Notebook: nanobody changes against the S4 domain protein YaaA

The target was the S4 domain protein YaaA, or possibly one domain of it. S4 domains are best known as small RNA-binding folds.

Target sequence: MKNIEKVKISTEFIKLDQFLKWLAVVDSGSEAKEVILNGEVKVNGDVEKRRGRKIYPEYKVEVFDKIYVVE

The binder was a nanobody of 119 residues, numbered straight along the chain rather than by an antibody scheme.

Starting binder sequence: QVQLVESGGGLVQAGGSLRLSCAASGSISSHNKNGWYRQAPGKQRELVATITYEGSTNYADSVKGRFTISRDNAKNTVYLQMNSLKPEDTAVYYCRHMQLPYNELYDYWGQGTQVTVSS

Predicted structure:
Amino acid sequence: MKNIEKVKISTEFIKLDQFLKWLAVVDSGSEAKEVILNGEVKVNGDVEKRRGRKIYPEYKVEVFDKIYVVE
Amino acid sequence: QVQLVESGGGLVQAGGSLRLSCAASGSISSHNKNGWYRQAPGKQRELVATITYEGSTNYADSVKGRFTISRDNAKNTVYLQMNSLKPEDTAVYYCRHMQLPYNELYDYWGQGTQVTVSS
């Protein structure tokens, strides 16, 4: 079973690589890029390899066995 | 542009306490999030604690119950109160400030402050 965490954003969206930094699951843009390109991130159930994927409210992002739900 | 100044590190005996400060100056947005990270010699840098502008906190399991992150928004300063220190807490501690004005992430790191806990 995976932990679910709700994450607030007050912007219209956030790009996936920036979102991973905002979550503090990565320390740098290059780390975020590597994690995404290696297929370690799912967006709304599907593996996402685009670091610029726009993440909107109600989206689910899964990384490192944790699910983040955007509010 | 944001500048971060860390302070409060030093040498302390096991069981002791230290309080780290991270003062931010420059163009600071209210949509921000701050954190403390640490890196011990030969190890990867790890997250210690985070705090949002609104005051919501999160902690690494290794420090829960011993460390407290807090902030003073009037002073743009974030603190890490470290109690019951252990030799394993010895590391360079870095503050991190992220802010999201207008759909763009700005990500800043401090220079680090050494914390050494002797047995």
């Amino acid at each position: 079973m995976k932990n679910i965490e709700k994450v607030k954003i007050s912007t219209e969206f956030i790009k996936l690589d920036q979102f991973l930094k905002w979550l503090a699951v990565v320390d740098s843009g290059s780390e975020a890029k590597e994690v995404i390109l290696n297929g370690e991130v799912k967006v709304n159930g599907d593996v996402e390899k685009r670091r610029g994927r726009k993440i909107y409210p109600e989206y689910k992002v899964e990384v490192f066995d944790k699910i983040y739900v955007v509010e | 542009q944001v500048q971060l100044v860390e302070s409060g590190g030093g040498l302390v005996q096991a069981g002791g306490s230290l309080r780290l400060s991270c003062a931010a100056s420059g163009s600071i947005s209210s949509h921000n999030k701050n954190g403390w990270y640490r890196q011990a010699p030969g190890k990867q840098r790890e997250l210690v604690a985070t705090i949002t502008y609104e005051g919501s906190t999160n902690y690494a399991d290794s420090v829960k119950g011993r460390f407290t992150i807090s902030r003073d928004n009037a002073k743009n300063t974030v603190y890490l109160q470290m109690n019951s220190l252990k030799p394993e807490d010895t590391a360079v501690y870095y503050c991190r400030h992220m802010q999201l004005p207008y759909n763009e992430l700005y990500d800043y790191w401090g220079q680090g402050t050494q914390v050494t806990v002797s047995s």

Every structure and every outcome below was computed by a model; none was measured at the bench.

The site on the target combined a helical patch (Q18, K21, W22, L23), a strand edge (E5 to I9, with K66) and the loop residues S10 to I14, A24 and D27. It was mixed in character: W22, I14 and L23 offered greasy surface, K21 a positive charge, and E12 and D27 negative ones.

In the starting model, the binder's CDR1 met W22 through H31 and K33, and H31 also reached I9 and S10. CDR3 supplied most of the rest. Its M98, L100 and L105 covered W22 and its surroundings, N103 bonded to the backbone of E12, D107 formed a salt bridge with K21, and R96 lay against D27. From the framework, R45 paired with D27 and W109 rested on it. This design was the first template.

Trial 1. Looking at K33F, the predicted binding verdict was unfavorable. In the template, K33 of CDR1 lay against the target's W22 and hydrogen-bonded to its backbone. With F33 the model settled on no reliable placement, so no new contacts could be read. A bulky, rigid ring may have fitted poorly where a flexible lysine chain had been accommodated. The template kept K33.

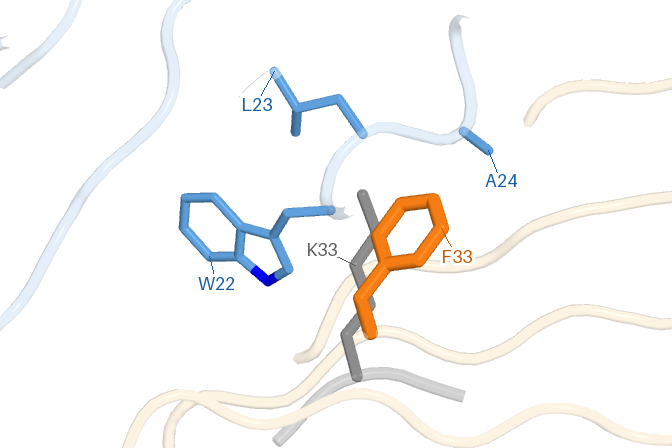
Close-up of K33F, with the old side chain in gray, the new one in orange and target residues W22, L23 and A24 in blue. Only one of the repeated predictions is pictured each time, with dashes for its possible hydrogen bonds; the text goes by what most predictions agree on, which may be fewer bonds.

Trial 2. The predicted interaction between the target and the L100Y, N103D, L105F variant suffered. All three changes were in CDR3. L100 had covered I14 and W22, L105 had covered Q18, K21 and W22, and N103 had touched T11 and bonded to the backbone of E12. The variant's pose was too uncertain to show what replaced these contacts. D103 would have brought a negative charge near the acidic E12, a possible cost, but the trial could not say which change did the harm. The template stayed as it was.

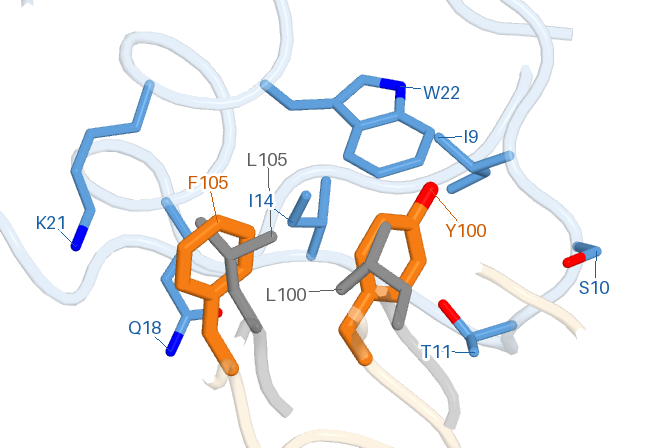
Close-up of L100Y and L105F, with target residues I9, S10, T11, I14, Q18, K21 and W22.

Trial 3. T50S, R96E, Q99G on the target: probable impairment, according to the model. T50 in CDR2 had made only slight contact with A24, and Q99 in CDR3 only slight contact with W22. R96 had done more, lying against D27 and bonding to the backbone of V26. No trustworthy arrangement emerged for the variant. R96E put a negative charge where a positive one had faced D27, so repulsion was a reasonable suspicion, though the three changes were not separated. None was carried forward.

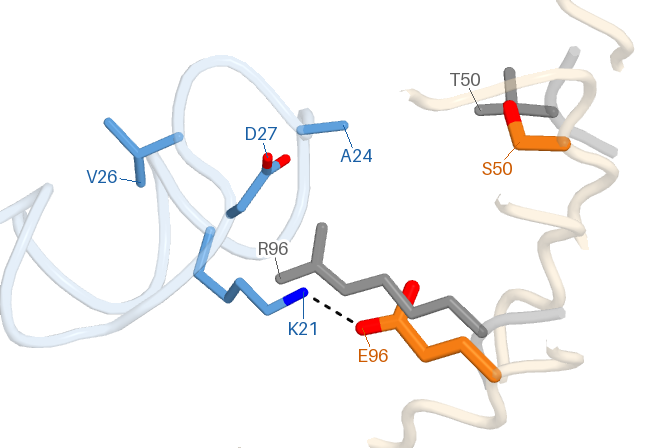
Close-up of R96E and T50S, with target residues K21, A24, V26 and D27.

Trial 4. Predicted binding verdict, N32D in the binder: worsened. N32 sat in CDR1 and only grazed the target's W22. The change kept the side chain's size but gave it a negative charge, and the model could no longer place the complex with confidence. So slight a starting contact did not explain the loss. N32 remained in the template.

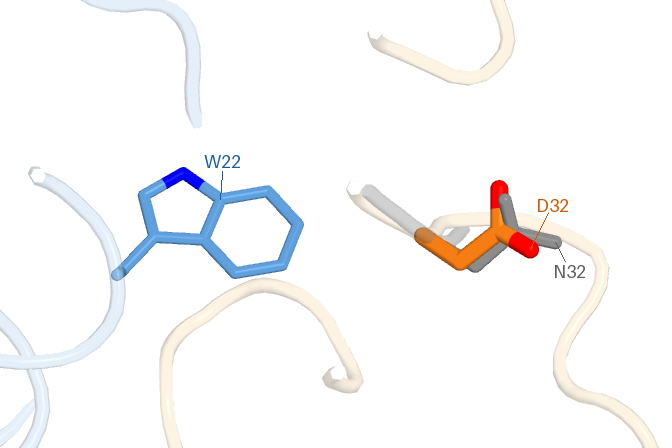
Close-up of N32D, the variant laid onto the earlier design's pose, with target residue W22.

Trial 5. Consider D107L, which was predicted to worsen binding. D107, late in CDR3, had lain against the target's K21 and formed a salt bridge with it. Leucine is similar in size but carries no charge, so that bridge could not form. Its loss was the likeliest reason for the setback, although the variant's own pose was unclear. D107 was retained.

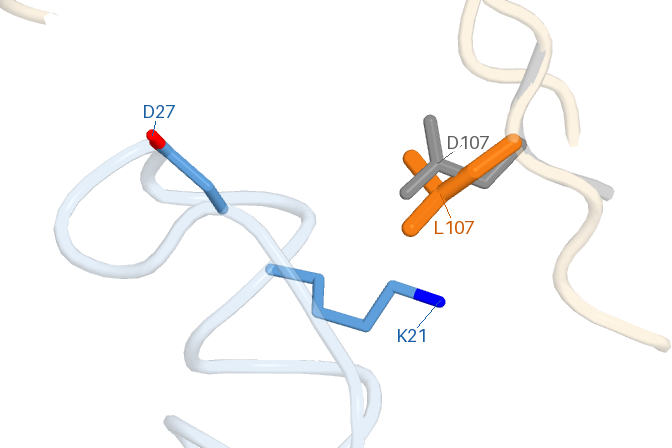
Close-up of D107L, the variant laid onto the earlier design's pose, with target residues K21 and D27.

Trial 6. Looking at Q99I, the predicted binding verdict was unfavorable. Q99 in CDR3 had made just a light contact with W22. Isoleucine exchanged its polar end for a greasy, branched side chain, which might have been expected to suit a tryptophan. Instead the model found no dependable pose, and the old contact was too small to say why. The template kept Q99.

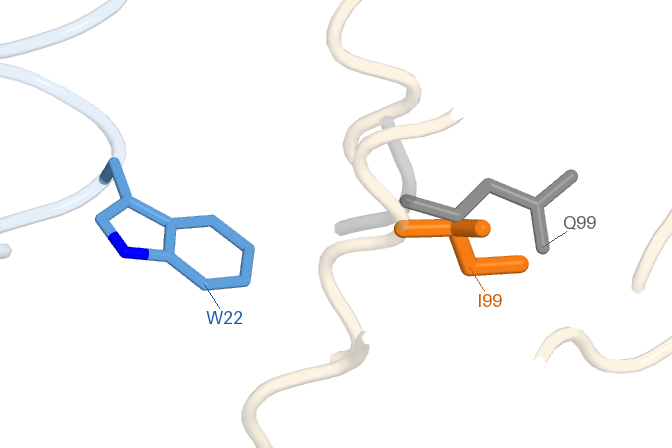
Close-up of Q99I, with target residue W22.

Trial 7. The predicted interaction between the target and the L100F variant was essentially unaffected. L100 in CDR3 had covered I14 and W22. F100 still covered I14 but touched T11 in place of W22. One greasy side chain had replaced another, which probably accounts for the even result. With no gain to keep, L100 stayed.

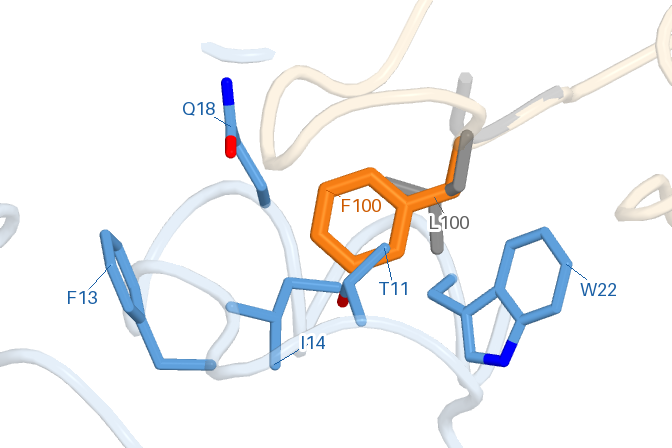
Close-up of L100F, with target residues T11, F13, I14, Q18 and W22.

Trial 8. N32D, L105I, D107P on the target: probable impairment, as modelled. N32D, already unfavorable alone in trial 4, was combined here with two CDR3 changes. L105 had covered Q18, K21 and W22, while D107 had held its salt bridge to K21. Proline has no charge with which to keep that bridge, a plausible part of the loss. The pose was again unresolved, and the share due to L105I could not be told. The template did not change.

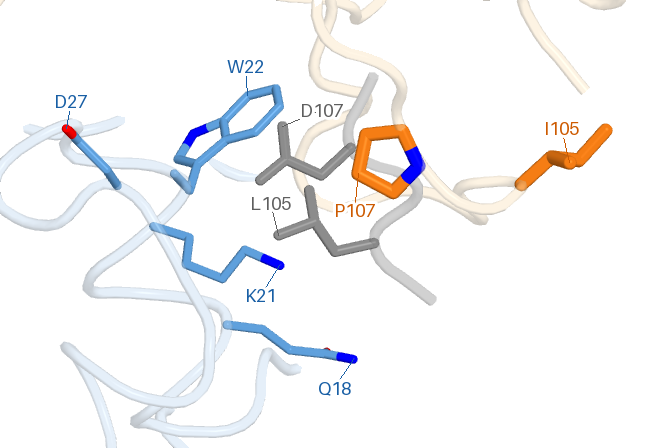
Close-up of L105I and D107P, the variant laid onto the earlier design's pose, with target residues Q18, K21, W22 and D27.

Trial 9. Predicted binding verdict, R96L in the binder: steady. R96 in CDR3 had lain against D27 and bonded to the backbone of V26, whereas L96 held no lasting contact with the target. Elsewhere, the binder's Y37 came to rest on D27 and its E104 gained a hydrogen bond to Q18. Those new contacts may have offset what the arginine had provided. R96 was kept, as the swap brought no advantage.

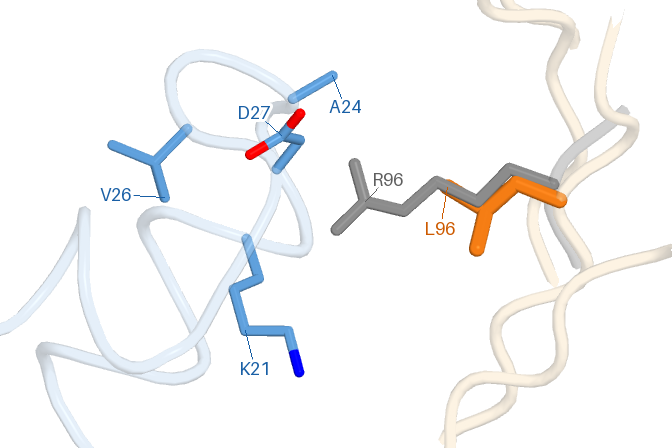
Close-up of R96L, with target residues K21, A24, V26 and D27.

Trial 10. Consider N103F, which was predicted to worsen binding. N103 in CDR3 had touched T11 and hydrogen-bonded to the backbone of E12. Phenylalanine's side chain cannot form such a hydrogen bond, and it is much larger. Losing that polar link was a likely cause, though no firm pose was available to confirm it. N103 stayed in the template.

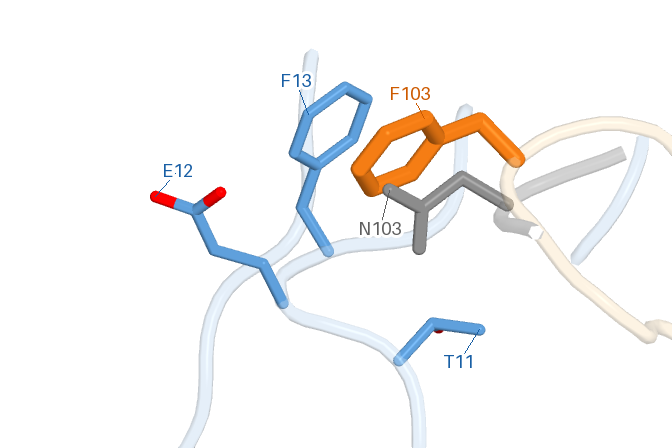
Close-up of N103F, with target residues T11, E12 and F13.

Trial 11. Looking at K33R, the predicted binding verdict was favorable. The CDR1 residue kept its positive charge, and its listed contacts were the same before and after: packing against W22 and a hydrogen bond to that residue's backbone. The contacts therefore did not explain the gain. R33 entered the template.

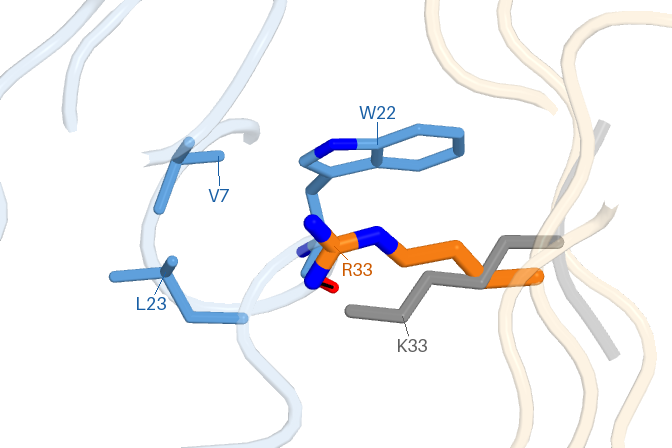
Close-up of K33R, with target residues V7, W22 and L23.

Trial 12. The predicted interaction between the target and the H31S variant benefited. H31 in CDR1 had packed against I9, S10 and W22 and bonded to S10. The much smaller S31 gave up the packing but kept a hydrogen bond to S10. A small polar side chain may simply have suited this spot better than a bulky ring, even with fewer contacts. S31 joined R33 in the template.

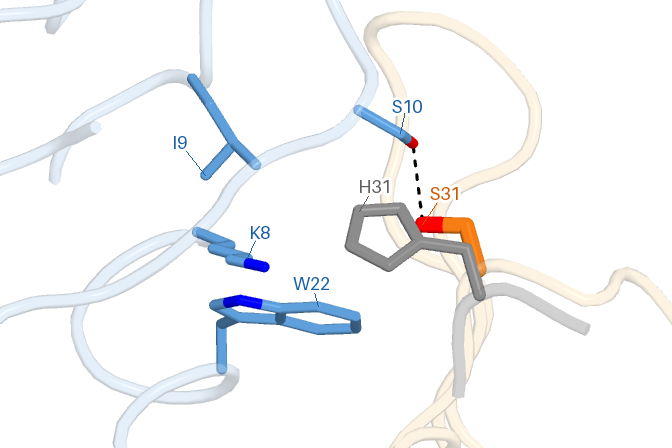
Close-up of H31S, with target residues K8, I9, S10 and W22.

Trial 13. P101K on the target: probable improvement, by the model's estimate. P101 in CDR3 had made only a faint contact with T11, and K101 made no steady contact at all. The gain had no visible source at the interface. K101 was carried forward with S31 and R33.

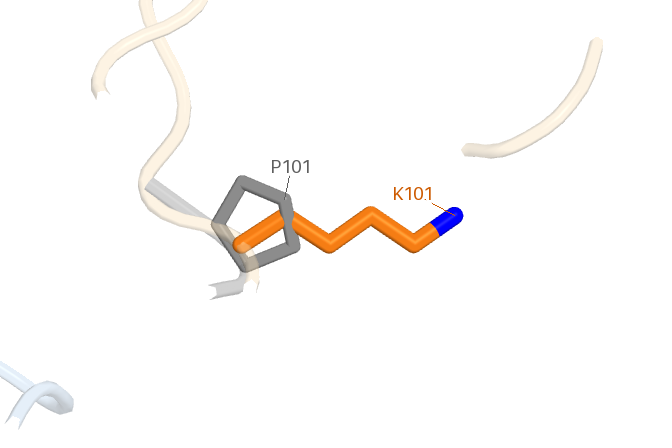
Close-up of P101K, where no target residue lies close enough to be drawn.

Trial 14. Predicted binding verdict, S31H with R33K and E104D in the binder: much worsened. The first two changes returned CDR1 to its starting residues. H31 regained its packing on I9, S10 and W22, with a hydrogen bond to the backbone of S10, and K33 matched R33's contacts with W22. In CDR3, E104 had bonded to Q18, while the shorter D104 only brushed it. That lost bond may have contributed, but the contacts did not account for so large a drop, and the changes were not separated. The template held.

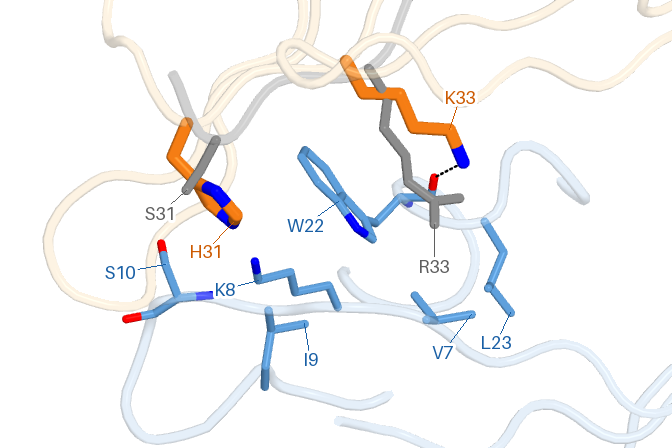
Close-up of S31H and R33K, with target residues V7, K8, I9, S10, W22 and L23.

Trial 15. Consider S31H, R33K, K101E, which together were predicted to worsen binding greatly. The CDR1 pair was the same as in trial 14 and made the same contacts. This time the third change reversed a charge in CDR3, and E101 lightly touched T11 where K101 had touched nothing. More contact came with a far poorer result, so the contacts again left it unexplained. The pair shared by both trials was a natural suspect, since each of its members undid a change that had helped alone, but neither trial isolated it. S31, R33 and K101 remained.

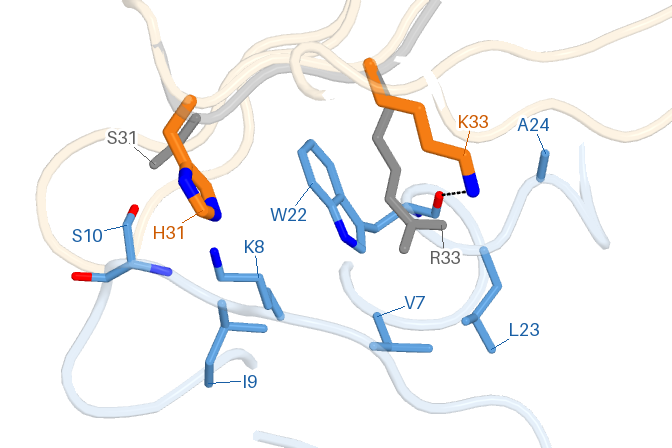
Close-up of R33K and S31H, with target residues V7, K8, I9, S10, W22, L23 and A24.

Trial 16. Looking at R33V, T50P, M98A, the predicted binding verdict was favorable. In CDR1, V33 gave up the hydrogen bond to W22's backbone but packed on both W22 and L23. In CDR2, P50 packed on A24, which T50 had barely met. In CDR3, A98 lost M98's packing on K21 and W22 but formed a hydrogen bond to W22 through its own backbone. S31 gained contacts with S10 and W22, while R96 lost its bonds to the backbones of V26 and D27, and W109 left D27. Small greasy side chains may have allowed a closer fit around W22, but the credit belonged to the set. All three changes entered the template.

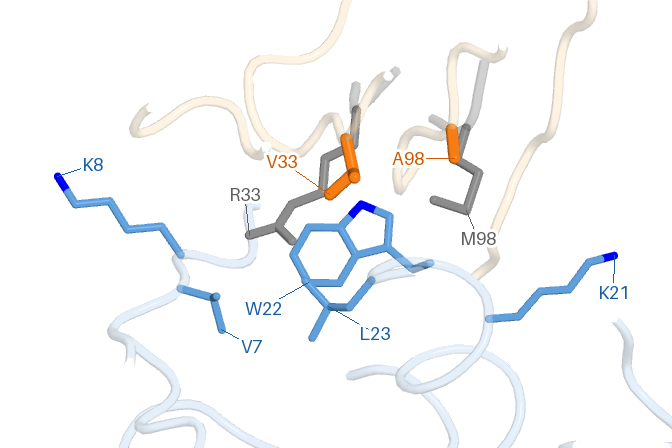
Close-up of R33V and M98A, with target residues V7, K8, K21, W22 and L23.

Trial 17. The predicted interaction between the target and the D107R variant suffered. D107 had kept its salt bridge with K21 throughout the changes to the template. R107 instead set a positive charge close to that lysine, though it did bond to the backbone of D27. P50's packing on A24 and A98's bond to W22 were also lost. Repulsion between like charges was the likeliest reason. D107 stayed.

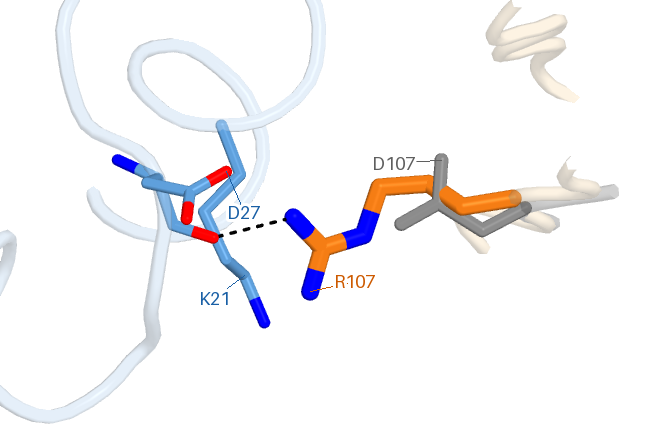
Close-up of D107R, with target residues K21 and D27.

The best design was therefore the template from trial 16, which differed from the start by H31S, K33V, T50P, M98A and P101K. It was predicted to be far better than the starting binder, with a confidently modelled interface.

Final binder sequence: QVQLVESGGGLVQAGGSLRLSCAASGSISSSNVNGWYRQAPGKQRELVAPITYEGSTNYADSVKGRFTISRDNAKNTVYLQMNSLKPEDTAVYYCRHAQLKYNELYDYWGQGTQVTVSS

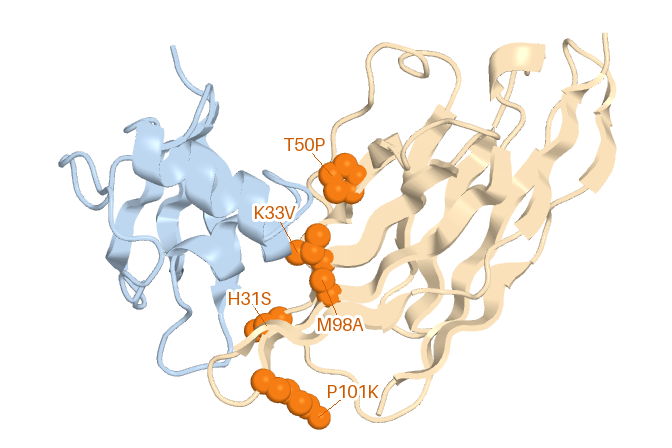
The whole final complex, target in pale blue and binder in pale orange, with the side chains that differ from the start as orange spheres.

What the predictions favor is a binder that closes around W22 with modest greasy side chains and places its polar groups precisely. L100 and L105 cover the tryptophan and its neighbors. At 100, phenylalanine did equally well; tyrosine there, and phenylalanine or isoleucine at 105, appeared only in losing combinations, so their own effects are unknown. Position 33 accepted arginine, then valine as part of a set, but not phenylalanine. At 31, small polar serine was preferred to histidine. P50 and A98 belong to the winning set, but their separate worth was never tested.

The clearest electrostatic lesson is at 107: keep an acid facing K21. Leucine and arginine there each lost ground alone, and proline did so in combination. N103 should stay able to hydrogen-bond to the loop backbone at E12 and F13; phenylalanine was unfavorable, and aspartate fell within a losing set. R96 is less critical, since leucine was neutral, but an acid near D27 looks risky, though it was tried only alongside other changes.

Light contact is no license to change a residue freely: N32D and Q99I both scored poorly for reasons the contacts do not show. K101 helped without touching the target, so it is worth keeping but not worth building a rule on. The predictions advise against bulk at 33, lost or reversed charge at 107, and judging a change by how many contacts it makes.